A glutamate on an exposed helix sits at the heart of this site, where loops of an antibody Fv converge on it. The target is a bacterial ribbon-helix-helix domain-containing protein.

Target sequence: MEKRSVSLAGHRTSVALEPEFWQAIDEIAAERGVSLAGLIAEIDRSRDETNLASALRLMVLARYRPSPGTGD

Starting design: VH: QVQLVQSGAEVKKPGASVKVSCKAFGYTFTKYSIHWVRQAPGQGLEWVGWIPTFLGNARYAQKFQGRVTMTRDTSISTAYMELSRLRSDDTAVYYCARSFSKDGSIYLDYWGQGTMVTVSS VL: DIQMTQSPSSVSASVGDRVTIACQASQSISNYLNWYQQRPGKAPQLLIYKASTLQSGVPSRFSGSGSGTDFTLTINSLQPEDFATYYCQQSHKSPFTFGGGTKLEIK

Predicted complex (target, then binder):
């Protein structure tokens, strides 16, 4: 588990994820041209009562979930 | 000690394909993505694409989409770039590089020695 | 794609001089800007990431500054081993494009 601190709406929040998930999240942010904090803030705003770490893992799963013939 | 070792120089005819390998040493291969960057003789650096080594789903610059395939074999810590339908302007040194990512910042901290690919009739 | 424009394309300077190399992005890249040094016949090496952070082992005579669209690399007290080509690269949005390079010649 690797912890990262991010500023969300002016408050520092700590998120712990496996290093492989952080690699994927950094890469998703760069694919979209947004900051890491901006991506996490978007996920934080859009999640319901799901824990933030879980919401981030689900984003990674959805982004890399195989689709036959496309790899998206 | 981090090291990336690439396969040897290749000479190809137009229309052929080339597959370059990049073997990683001295770190946990699946924790870092591999980028491929090329440099035509006397020219600057051109980003070709990257592959997340854990998940293996590569992304390519639009210029190479449809001609390039990037793969990896985690059991031997090796990344591959295959470029097909070669033409003379594909002549370049092809580098692999490890990306470090932290807090959304991505940078290429270790580079392979380069592989010269020459495309001539 | 984000285009990176470096200036000058080449520069001649003497040992001990201060040299400044500019890099301009076609749109804001925040501070996601890297600098690489490439000596003749060698692979590039990382000098600076996040616009101003020196990579481990890089001499303190190298510094970087800027954010948004305008960035600079400065070499204070130029040394003979600094004779190389320098590239900027944005890492804000894929594809992670490079500048055209600046060749530093020591005279």
């Amino acid at each position: 588990m690797e912890k990262r601190s991010v500023s969300l709406a002016g408050h520092r929040t700590s998120v712990a994820l496996e290093p492989e998930f952080w690699q994927a999240i950094d890469e998703i942010a760069a694919e979209r041209g947004v900051s890491l904090a901006g991506l996490i803030a978007e996920i934080d705003r859009s999640r319901d009562e799901t824990n933030l770490a879980s919401a981030l893992r689900l984003m990674v799963l959805a982004r890399y979930r195989p689709s036959p013939g496309t790899g998206d | 000690q981090v090291q990336l070792v690439q396969s040897g120089a290749e000479v190809k005819k137009p229309g052929a394909s080339v597959k370059v390998s990049c073997k990683a040493f001295g770190y946990t291969f699946t924790k870092y993505s591999i980028h491929w960057v090329r440099q035509a003789p006397g020219q600057g650096l051109e980003w070709v694409g990257w592959i997340p080594t854990f998940l293996g789903n590569a992304r390519y610059a639009q210029k190479f989409q449809g001609r390039v395939t990037m793969t990896r074999d985690t059991s031997i810590s090796t990344a591959y770039m295959e470029l097909s339908r070669l033409r003379s302007d594909d002549t370049a040194v092809y580098y692999c590089a490890r990306s470090f990512s932290k807090d959304g910042s991505i940078y290429l901290d270790y580079w392979g020695q380069g592989t010269m690919v020459t495309v001539s009739s | 794609d984000i285009q990176m424009t470096q200036s000058p394309s080449s520069v001649s300077a003497s040992v001990g001089d201060r040299v400044t190399i500019a890099c301009q992005a076609s749109q804001s890249i925040s501070n996601y800007l890297n600098w690489y040094q490439q000596r003749p016949g060698k692979a590039p090496q990382l000098l600076i990431y996040k616009a101003s952070t020196l990579q481990s082992g890089v001499p303190s005579r190298f510094s970087g500054s800027g954010s948004g669209t305008d960035f600079t690399l400065t070499i204070n007290s130029l040394q003979p081993e600094d004779f190389a080509t320098y590239y900027c690269q944005q890492s804000h949005k894929s594809p992670f494009t490079f500048g055209g390079g600046t060749k530093l010649e020591i005279k």

Nothing here is measured in an experiment; structures and binding effects alike are computed predictions. Binder residues carry the label VH or VL, and unlabelled residues belong to the target. Numbering runs sequentially along each chain, not by an antibody scheme.

That glutamate is E27, met at the start by VH S33, VH W50 and VH I106. Its helix also presents Q23, D26 and A30, while another helix offers Y64. Each candidate is made from and compared with the reference, the best design so far.

VH K31 in CDR-H1 only brushes Q23, and VL S94 in CDR-L3 shares a backbone hydrogen bond with A30. If VH K31Q and VL S94V were the only differences from the starting design, would binding remain the same?

Result: No, it is predicted to increase, and both substitutions enter the reference. The glutamine hydrogen-bonds to E20 and rests against it. The valine keeps the backbone bond and adds packing against A30 and E31. Either could explain the gain, since they arrive together.

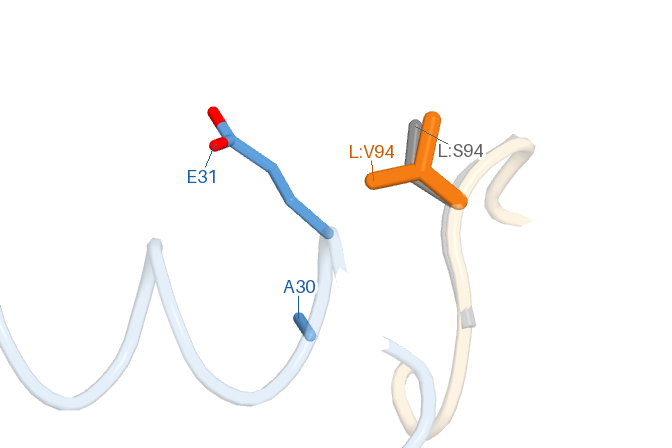
VL S94V beside A30 and E31, with the old side chain gray, the new one orange and target residues blue. Only one of the repeated predictions is pictured each time, with dashes for its possible hydrogen bonds; the discussion ignores those that don't recur across predictions.

VL S91 in CDR-L3 lies just within reach of A30. Briefly, what does VL S91V do to binding?

Result: It greatly impairs predicted binding, and the serine stays. No reliable bound arrangement emerges, so contacts cannot explain the loss. A branched, nonpolar side chain may disturb the loop's shape.

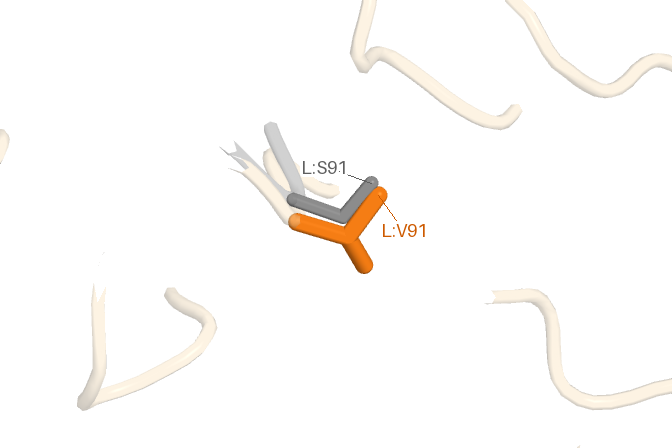
VL S91V, with no target residue near enough to be drawn.

VH K102 in CDR-H3 grazes R4 and D26. Does VH K102Q leave binding intact?

Result: Yes, predicted binding is essentially untouched, and the reference keeps its lysine. Glutamine makes the same faint contacts, suggesting that the positive charge contributes little between a basic and an acidic neighbor.

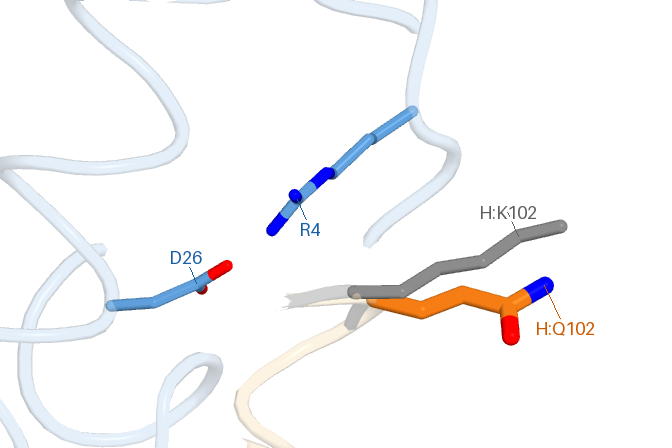
VH K102Q near target residues R4 and D26.

VH S99, also in CDR-H3, makes marginal contact with Q23 and E27. Will the target be bound less tightly after VH S99T?

Result: No, about equally tightly by prediction, and the substitution is not kept. Threonine meets the same residues just as lightly. It preserves the hydroxyl, and its extra methyl group apparently finds nothing useful to do.

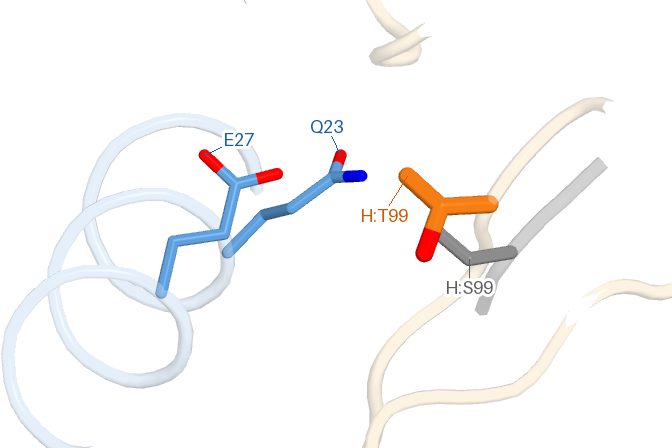
VH S99T near target residues Q23 and E27.

VH K102Y puts an aromatic ring in place of the lysine that skims R4 and D26. Would you call this candidate a gain or a loss for binding?

Result: Seemingly a loss, as computed, so the reference stands. The complex cannot be modelled with confidence. Because glutamine is tolerated here, the ring's bulk or rigidity is a likelier cause than the missing charge.

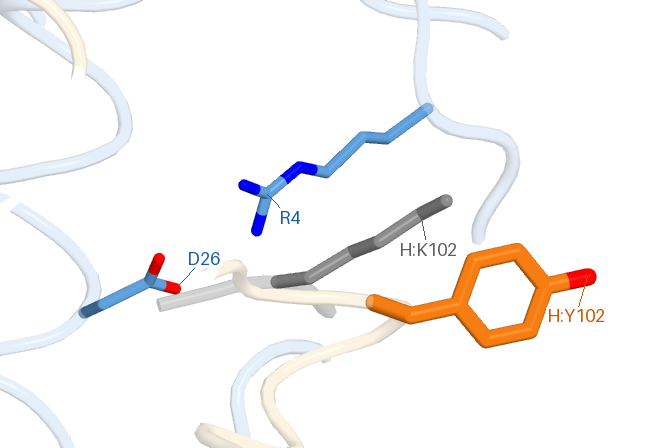
VH K102Y with target residues R4 and D26.

VH L108 in CDR-H3 has no lasting contact with the target, while VL V94 bonds to the A30 backbone and leans on A30 and E31. If VH L108F and VL V94S were the only differences from the reference, would binding remain the same?

Result: Yes, it is expected to remain about the same, and neither is adopted. The phenylalanine also fails to engage the target. The serine keeps the backbone bond but loses the packing, while VH N57 gains a hydrogen bond to the Y64 backbone. Either the valine's packing matters little, or other changes offset its loss.

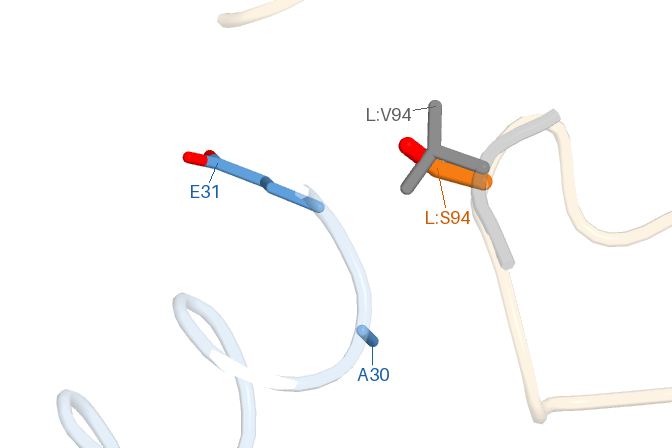
VL V94S beside target residues A30 and E31.

VL V94W enlarges the valine that sits against A30 and E31 and bonds to A30 through its backbone. In brief, what happens to binding?

Result: Predicted binding is impaired, and the valine remains. The candidate has no dependable placement on the target. Serine and valine both fit here, so tryptophan may simply be too large where the two backbones come close.

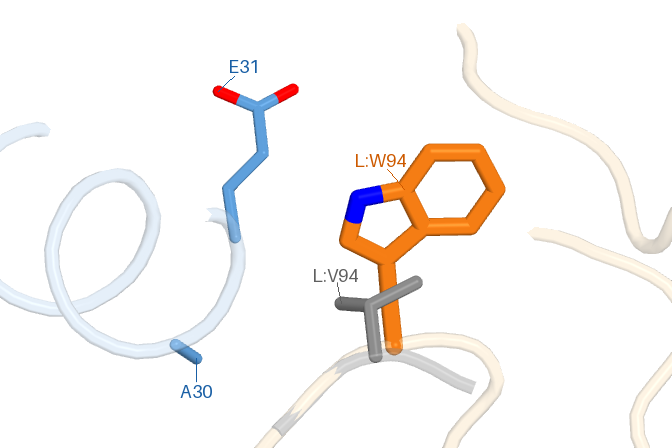
VL V94W with target residues A30 and E31.

VL H92 in CDR-L3 hydrogen-bonds to the G33 backbone and lies against G33 and V34, in the loop after the helix. Does VL H92V leave binding intact?

Result: No, it is predicted to impair binding and is dropped. The new contacts are uncertain, but valine's side chain cannot form a hydrogen bond, which plausibly makes it a poorer partner for exposed backbone.

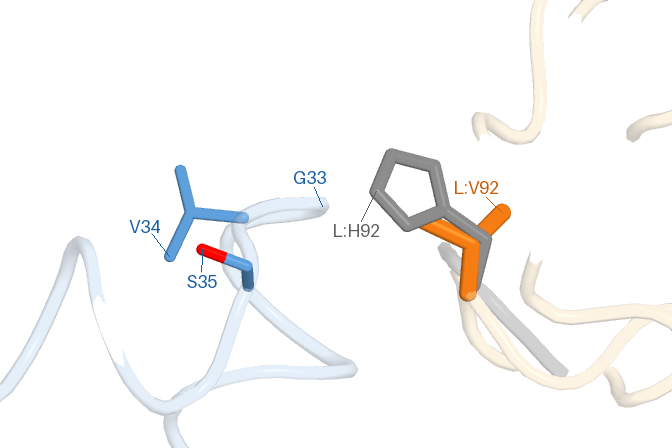
VL H92V with target residues G33, V34 and S35.

VH L55 in CDR-H2 rests on Y64 alone. Will the target be bound less tightly after VH L55F?

Result: No, more tightly in the prediction, and this candidate becomes the reference. Phenylalanine keeps Y64 and also reaches F21, A24 and V60. These residues form a hydrophobic patch spanning both helices, which the broad ring probably covers better than leucine can.

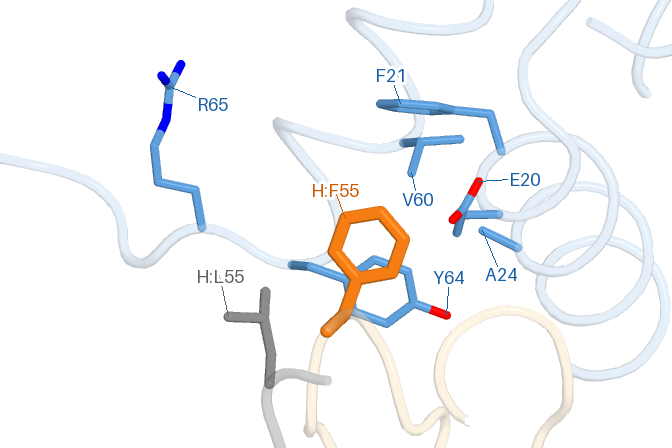
VH L55F among target residues E20, F21, A24, V60, Y64 and R65.

VH P52, in the same loop, scarcely reaches E27 and Y64. In your view, is VH P52H a gain or a loss for binding?

Result: Seemingly a large gain, as modelled, and it is carried forward. Histidine hydrogen-bonds to the E20 backbone and fits against E20, A24 and Y64. VH F55 now also reaches L61, although VH Q31 stops packing against E20. The ring likely fills underused space while supplying a polar bond that proline cannot.

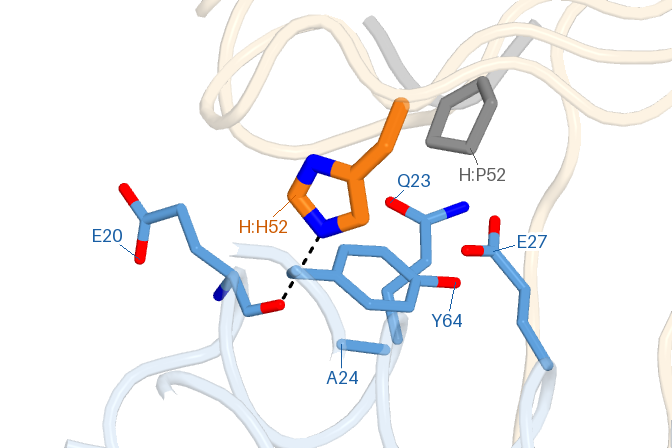
VH P52H among target residues E20, Q23, A24, E27 and Y64.

VH I106 in CDR-H3 nestles against D26 and E27. If VH I106W were the only difference from the reference, would binding remain the same?

Result: No, it is predicted to decrease sharply, so isoleucine stays. Tryptophan loses that packing and merely grazes A30. VH H52 gains contact with E27, and VH R59 is no longer close to the like-charged R63, but these changes do not compensate. The large ring probably cannot fit where isoleucine meets the helix.

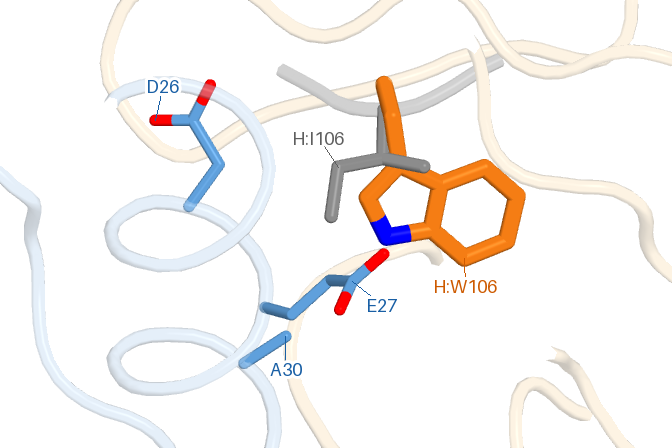
VH I106W near target residues D26, E27 and A30.

VH T30 in CDR-H1 lightly touches E20, while VH S101 in CDR-H3 hydrogen-bonds to D26 and packs against it. Briefly, how do VH T30A and VH S101D together affect binding?

Result: They severely impair predicted binding, and neither is kept. No trustworthy complex emerges. Replacing a hydrogen-bond donor with a negative charge beside D26 is the natural suspect, though the two substitutions are not tested apart.

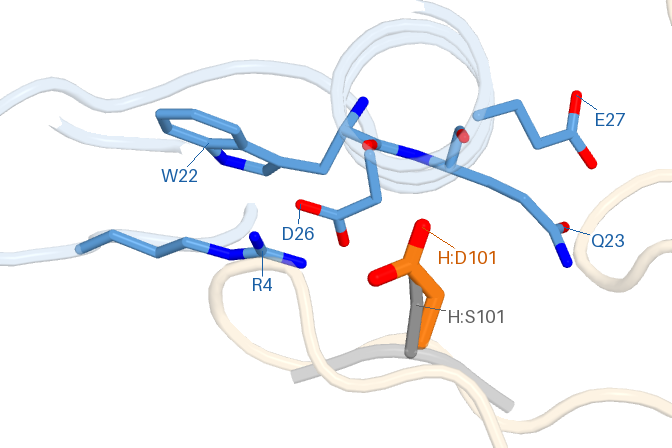
VH S101D, laid onto the earlier design's pose, with R4, W22, Q23, D26 and E27.

VH S33 in CDR-H1 lies against Q23, makes a backbone hydrogen bond with it, and also hydrogen-bonds to E27. Does VH S33Y leave binding intact?

Result: No, computed binding is far weaker, and the reference is unchanged. The candidate cannot be placed confidently. Tyrosine retains a hydroxyl but holds it much farther out, and its ring probably crowds the helix.

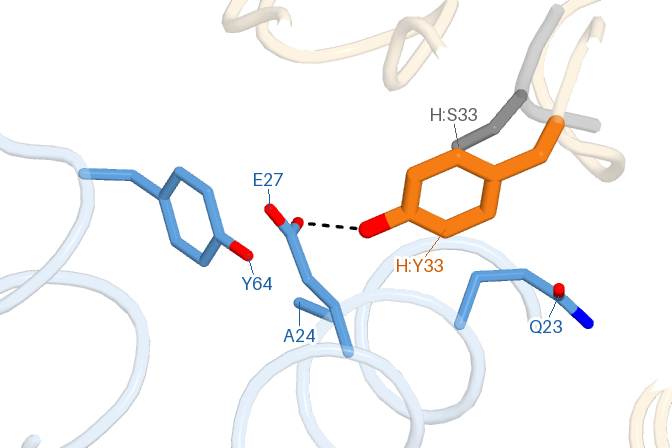
VH S33Y with target residues Q23, A24, E27 and Y64.

VH F55 covers F21, V60, L61 and Y64, while VL Y32 in CDR-L1 just brushes S35 and L36. Will the target be bound less tightly after VH F55L and VL Y32D?

Result: Yes, far less tightly by prediction, and both are discarded. Leucine reaches only Y64, VH H52 loses its own contact with Y64, and the aspartate has no stable target partner. Uncovering the hydrophobic patch likely contributes, given the earlier single substitution there, but VL Y32D may share the cost.

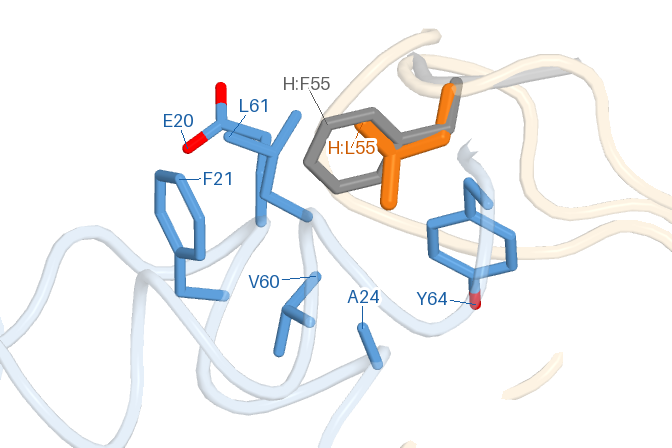
VH F55L among target residues E20, F21, A24, V60, L61 and Y64.

VH S33R puts a positive charge in place of the serine that sits against Q23 and hydrogen-bonds with Q23 and E27. Would you judge it a gain or a loss for binding?

Result: Seemingly a large loss, as computed, so serine is retained. Arginine does pack against E27 and form a salt bridge with it. However, this position loses Q23, and VH H52 loses its hydrogen bond and its packing against E20 and A24. A new bond from VL Y32 to the L36 backbone does not rescue it. As with tyrosine, size appears to be the problem: a favorable charge pair can cost more than it brings if it displaces its neighbors.

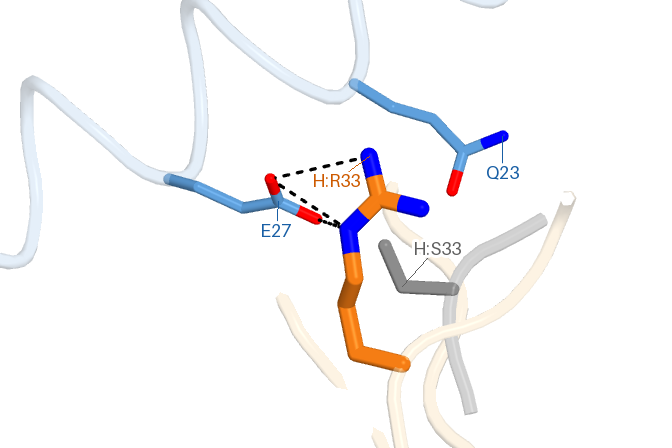
VH S33R beside target residues Q23 and E27.

VH K102 is on the fringe of R4 and D26, and VH I106 presses against D26 and E27. If VH K102S and VH I106V were the only differences from the reference, would binding remain the same?

Result: No, it is expected to decrease greatly, and neither is adopted. Serine keeps the lysine's faint contacts, but valine only skims D26, and VH W50 loses its packing against E31. Shortening the isoleucine is the more visible cause, though serine might also alter the loop.

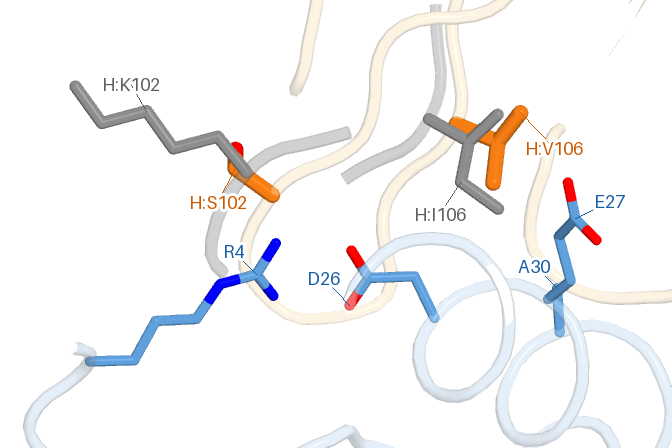
VH I106V and VH K102S near target residues R4, D26, E27 and A30.

The best design overall carries VH K31Q, VH P52H, VH L55F and VL S94V. It is predicted to bind far better than the start, with moderate confidence in the modelled interface.

Final design: VH: QVQLVQSGAEVKKPGASVKVSCKAFGYTFTQYSIHWVRQAPGQGLEWVGWIHTFFGNARYAQKFQGRVTMTRDTSISTAYMELSRLRSDDTAVYYCARSFSKDGSIYLDYWGQGTMVTVSS VL: DIQMTQSPSSVSASVGDRVTIACQASQSISNYLNWYQQRPGKAPQLLIYKASTLQSGVPSRFSGSGSGTDFTLTINSLQPEDFATYYCQQSHKVPFTFGGGTKLEIK

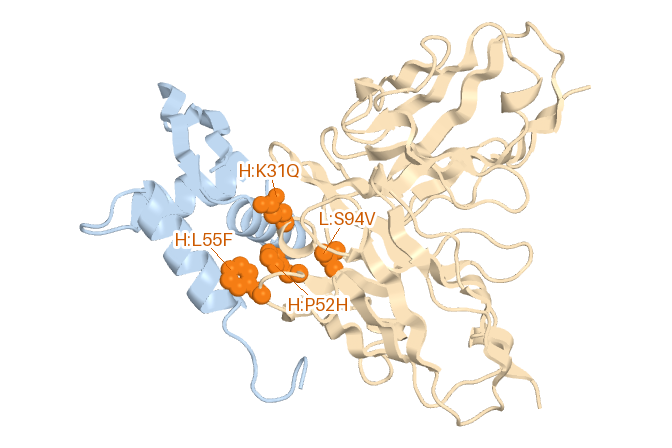
The whole final complex, with the target pale blue, the binder pale orange and side chains that differ from the start as orange spheres.

The predictions favor a binder that fits closely along the helix from E20 to E31 and covers the adjoining hydrophobic patch. The clearest gains lie in CDR-H2: phenylalanine at VH 55 spans F21, V60, L61 and Y64, and histidine at VH 52 combines packing with a bond to the E20 backbone.

Along the helix, they favor small hydrogen-bonding serines at VH 33 and, less certainly, VH 101, with isoleucine at VH 106 against D26 and E27. VH W50 and backbone bonds from VH Y32 and VH G104 support this region, though none is varied. At the helix's end, the preferences are serine at VL 91, histidine at VL 92 for the G33 backbone, and a compact residue at VL 94.

They disfavor bulky replacements at VH 33, VH 106 and VL 94, tyrosine at VH 102, and probably a shorter side chain at VH 106 or an acid facing D26. On this acidic helix, close fit appears to matter more than added positive charge.